The target is UPF0235 protein A2Y67_01160, from the Parcubacteria group.

Target sequence: MAEKIFHIKVVPNAKINKIVEEKDNFFKIKLNAPAIENKANLALIEFLSRHFKIAKSRIELIKGQKSRNKIVKVNL

Starting minibinder sequence: SELVIEEILRIFMKMDVDEVIEDFFRENGVKDEEAIADFIFNLSKLASIEKNRENDPNYDKKRKEVMKELEKIAGIIGEELIEKLLEKLKELQ

All structures and binding outcomes here are computed predictions rather than measurements.

Q: The starting design is the first reference, the best design so far, on which each variant is built. Binder E22, in helix 2, hydrogen bonds to the target's loop residue S67. What does the substitution E22M do?

A: Predicted affinity falls sharply, and the variant is set aside. It has no reliable docked arrangement. Methionine is a poor hydrogen-bond partner, so losing the link to S67 is a plausible cause.

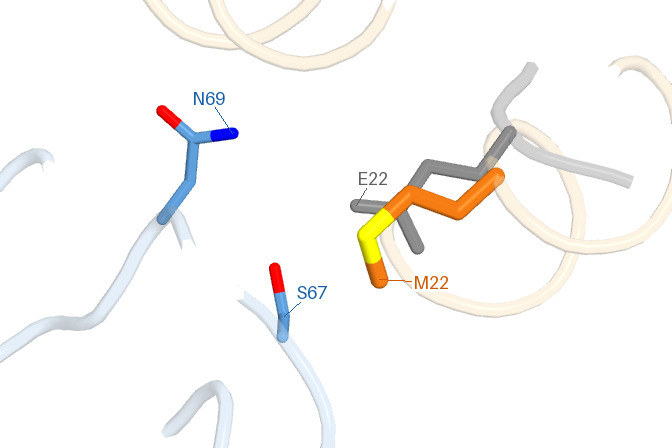
E22M near target S67 and N69, with the old side chain gray, the new one orange and target residues blue. These views use one predicted model apiece and draw its polar contacts as dashes; the text counts only contacts that most of the models share.

Q: Binder D38, in helix 3, forms a salt bridge with target K9. How does D38N fare?

A: The predicted loss is large, and the binder cannot be placed with confidence. Asparagine keeps roughly the same shape without the charge, which suggests that attraction to K9 matters.

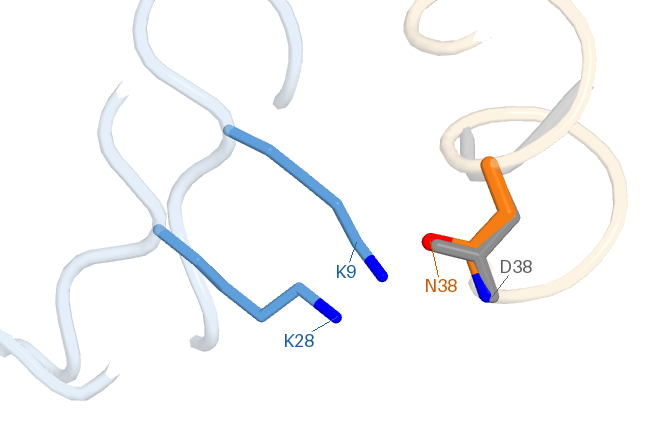
D38N overlaid on the reference pose, with target K9 and K28.

Q: Binder I40, also in helix 3, rests against target N69. What follows from I40D?

A: Predicted affinity drops steeply, even though D40 hydrogen bonds to N69. That bond probably cannot repay the lost nonpolar packing and the cost of stripping water from a carboxylate.

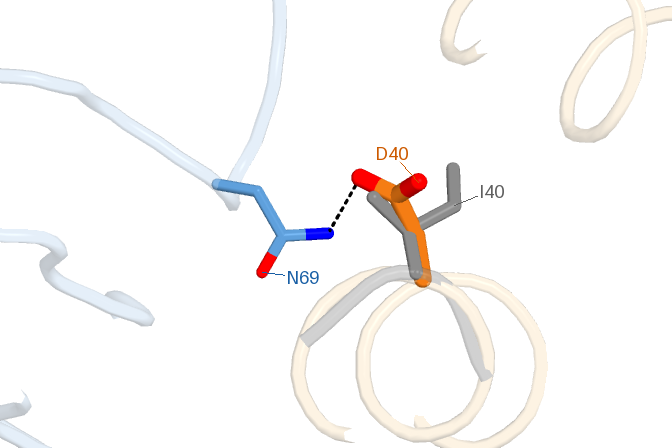
I40D beside target N69.

Q: Binder K62, in helix 4, makes a salt bridge to the target's loop residue D24. What about K62N?

A: Predicted affinity is essentially unchanged, so the reference stays. N62 hydrogen bonds to target K23 instead. Either the salt bridge contributes little or the new bond compensates.

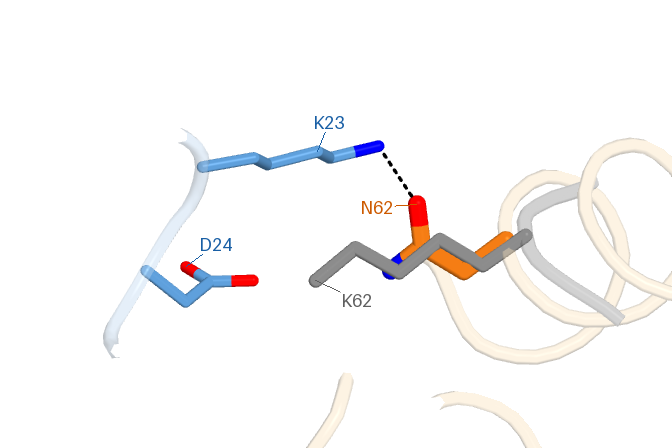
K62N with target K23 and D24.

Q: E22A cuts the binder side chain that bonds to target S67 down to a methyl group. What happens?

A: There is a large predicted loss, with no dependable pose. Long methionine and short alanine both fare badly, which points to a need for glutamate's polar, charged tip.

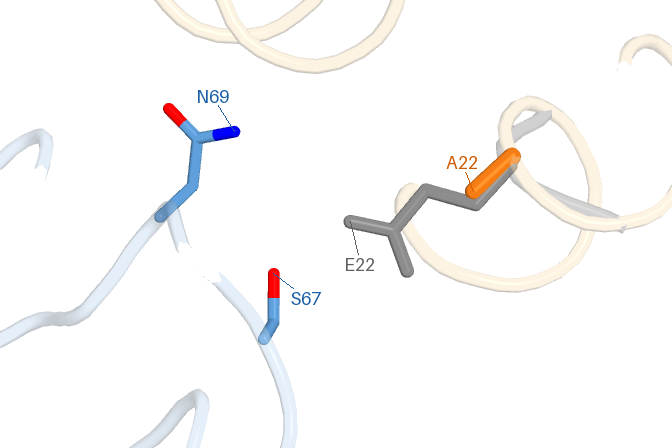
E22A overlaid on the reference pose, with target S67 and N69.

Q: I40F puts an aromatic ring where the binder's isoleucine meets target N69. What is the effect?

A: Predicted affinity falls a long way, and the docking is uncertain. The ring may be too bulky. Taken with I40D, this suggests a spot suited to a medium-sized nonpolar side chain.

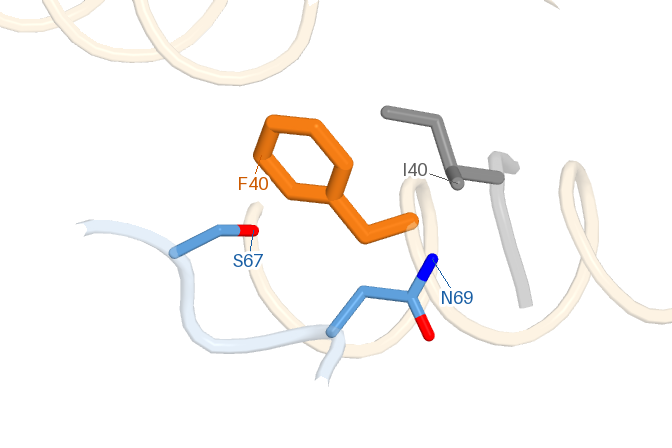
I40F with target S67 and N69.

Q: Binder E33, in helix 3, only grazes target R68. How does E33Q compare?

A: It brings a large predicted loss and leaves no trustworthy pose. So faint a contact does not explain this, although the negative charge might attract the nearby basic target residues from a distance.

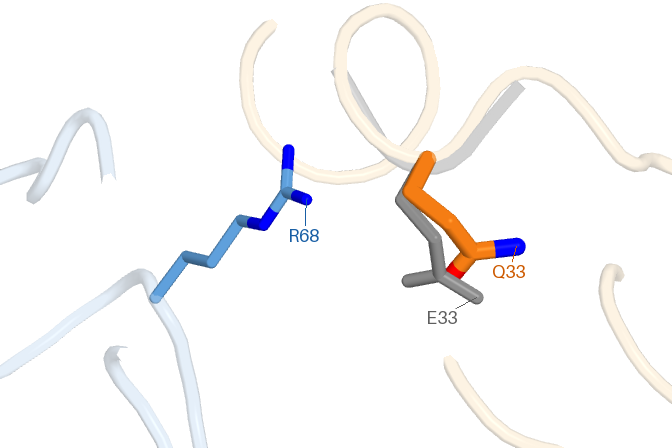
E33Q near target R68.

Q: Binder D18, in helix 2, lies against target K63 and forms a salt bridge with it. What does D18T change?

A: Predicted affinity holds about level, and D18 is kept. T18 makes no lasting target contact. Binder D16 also pairs with K63 in the reference, which may make D18 dispensable.

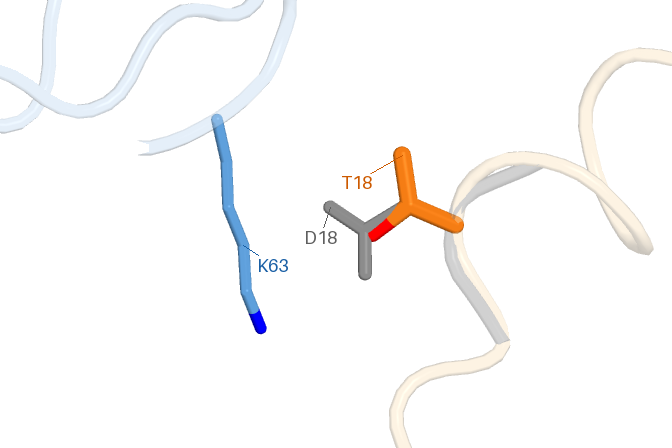
D18T near target K63.

Q: Binder F41, in helix 3, nestles against the target's strand residues K9, F26 and F27. What comes of F41R?

A: Predicted affinity falls heavily, and no convincing complex emerges. Arginine likely sacrifices the ring's packing while bringing a positive charge close to K9.

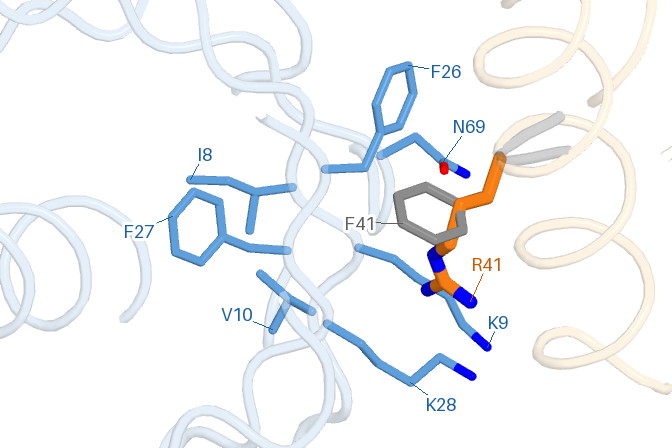
F41R overlaid on the reference pose, with target residues including K9, F26 and F27.

Q: E33D shortens the binder glutamate that brushes target R68 but keeps its charge. How does it do?

A: This is a predicted loss, though milder than with E33Q. D33 still only skims R68, so the contacts offer no explanation. The two variants hint that both charge and reach count.

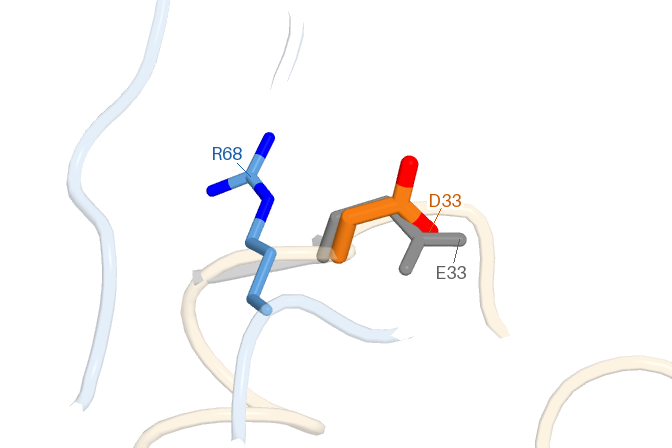
E33D near target R68.

Q: Binder A37, in helix 3, sits against target K9 and R68 and has a backbone hydrogen bond with target N69. What does A37Y do?

A: A large predicted loss results, with the binder's placement unresolved. Tyrosine probably cannot fit where the helix approaches the target so closely.

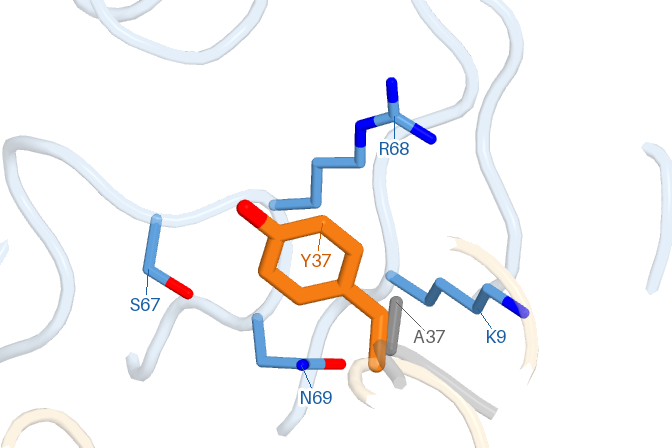
A37Y among target K9, S67, R68 and N69.

Q: Binder S48, farther along helix 3, touches target F26. What does S48Y do?

A: Predicted affinity rises, and this variant becomes the reference. Y48 keeps the contact with F26 and also lies against target D24. The ring likely covers surface that serine is too small to reach.

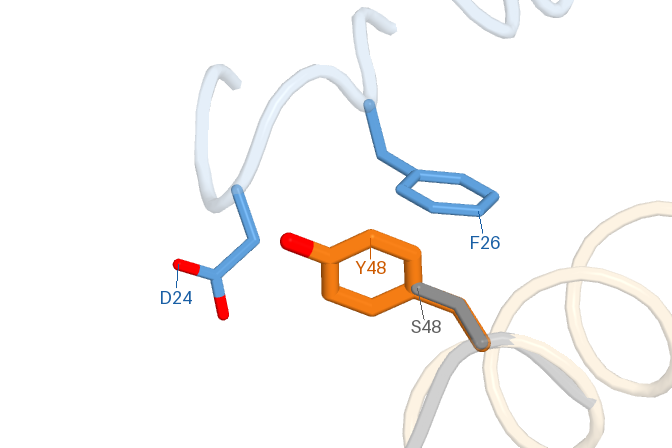
S48Y with target D24 and F26.

Q: Binder S44, one helical turn from Y48, also touches target F26. What happens when S44Y is added?

A: The result is a predicted gain, and the reference now carries both tyrosines. Y44 contacts target H7 and I71 as well as F26, probably extending the nonpolar packing across the strands.

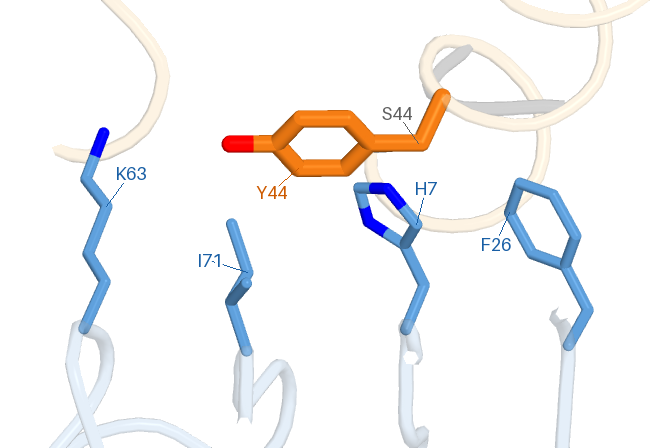
S44Y with target H7, F26, K63 and I71.

Q: Binder I76, in helix 4, has no persistent contact with the target. How does I76K fare?

A: Predicted affinity hardly moves, and the substitution is not kept. K76 does not engage the target either. Elsewhere, the salt bridge from binder K62 to target D24 disappears, which suggests, as K62N does, that it is optional.

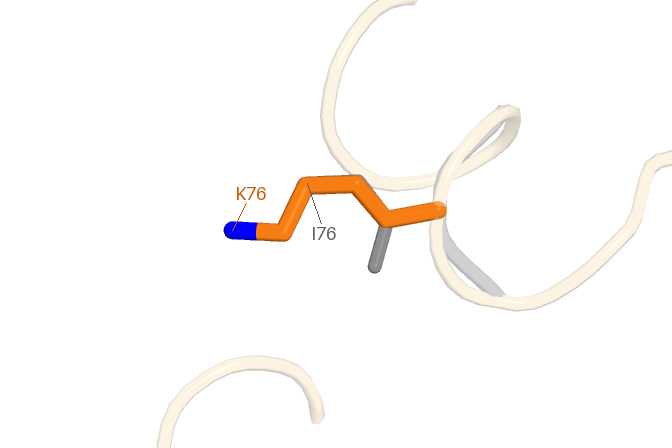
I76K, with no target residue close enough to draw.

Q: With both tyrosines present, binder F41 contacts target H7, I8, K9 and F26 and has a backbone hydrogen bond with target N69. What does F41R do in this setting?

A: Predicted affinity again falls sharply, without a credible pose. The added tyrosine packing apparently cannot make up for a positive side chain in place of this ring.

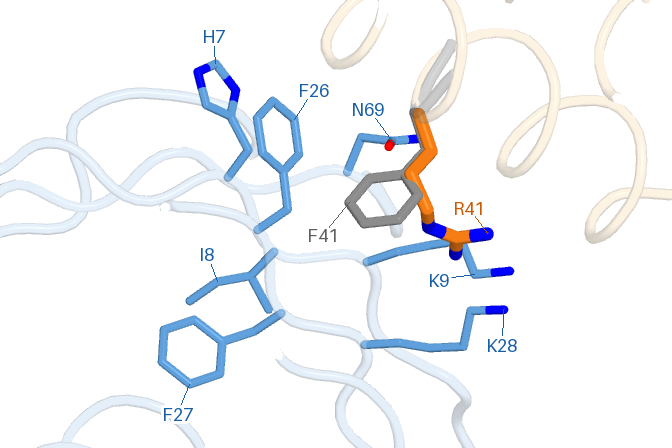
F41R overlaid on the reference pose, with target residues including H7, I8, K9, F26 and N69.

Q: F41E replaces the same binder ring, next to target K9, with a negative side chain. What is the outcome?

A: The predicted loss is large. E41 forms a salt bridge with K9 and lies against both K9 and target N69, but its contacts with target H7, I8 and F26 are gone and the binder shifts. Binder F12 and M15 gain backbone hydrogen bonds with target K63, and F12 also leans on it. Meanwhile, binder D16 and D18 lose their salt bridges to K63, and binder E22 loses its bond to target S67. Since either charge fares badly at position 41, the ring's packing is probably what holds the helix in place.

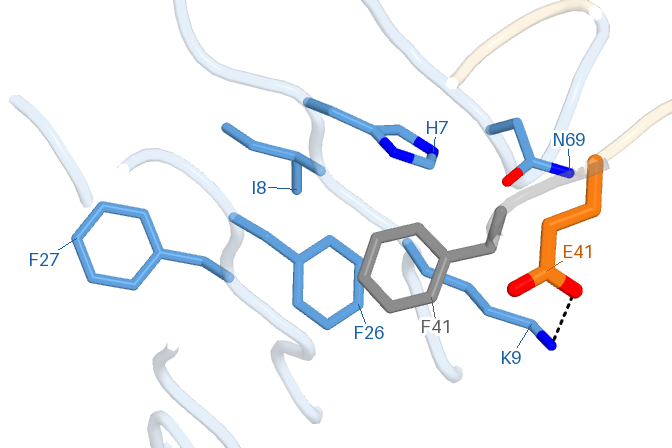
F41E with target H7, I8, K9, F26, F27 and N69.

Q: Binder M15 lies in a loop and makes no consistent target contact in the reference. What about M15K?

A: Predicted affinity stays about the same, and the reference keeps methionine. K15 finds no steady partner, which likely explains the indifference. Binder F41 picks up a contact with target F27, with no evident benefit.

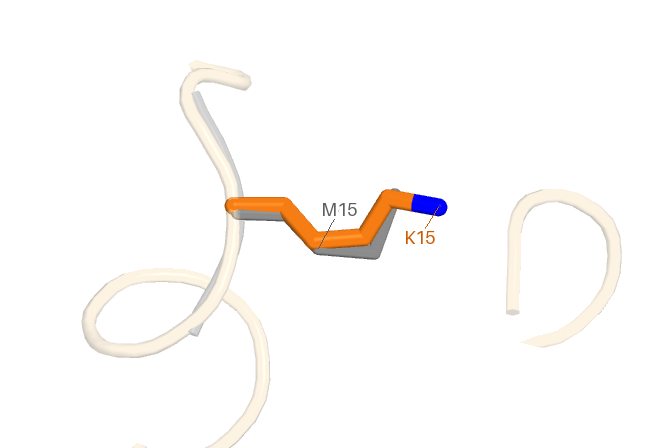
M15K, with no target residue near enough to show.

The best design overall carries S44Y and S48Y, and shows a large predicted gain over the start with a confidently modelled interface.

Final sequence: SELVIEEILRIFMKMDVDEVIEDFFRENGVKDEEAIADFIFNLYKLAYIEKNRENDPNYDKKRKEVMKELEKIAGIIGEELIEKLLEKLKELQ

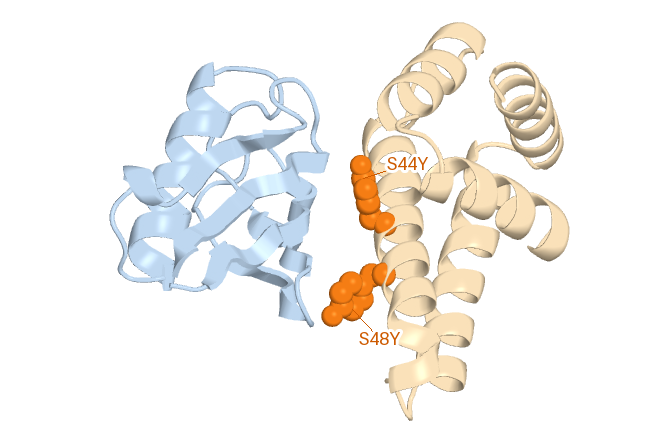
The final complex, with the target pale blue, the binder pale orange and the S44Y and S48Y side chains as orange spheres.

The predictions favor a binder whose helix 3 lays aromatic side chains on the target's strands around F26. Binder F41 appears to be the anchor, with Y44 extending to target H7 and I71, and Y48 to target D24. Beside them, they favor a small residue at binder position 37 and a medium-sized nonpolar one at 40, against target N69.

Around this core, the predictions favor acidic binder residues: D38 for target K9, E22 for target S67 and, for less clear reasons, E33. The salt bridges from binder D16 to target K63, binder E34 to target K9 and R68, and binder K45 to target E21 are modelled but not tested by substitution. Binder positions 15, 18, 62 and 76 each tolerate the one substitution tried.

The changes to avoid are a charge of either sign at 41, bulk at 37, an aromatic ring or a carboxylate at 40, removal of the acid at 22, 33 or 38, and shortening at 33. A new hydrogen bond or salt bridge that costs core packing is, in these predictions, a poor trade.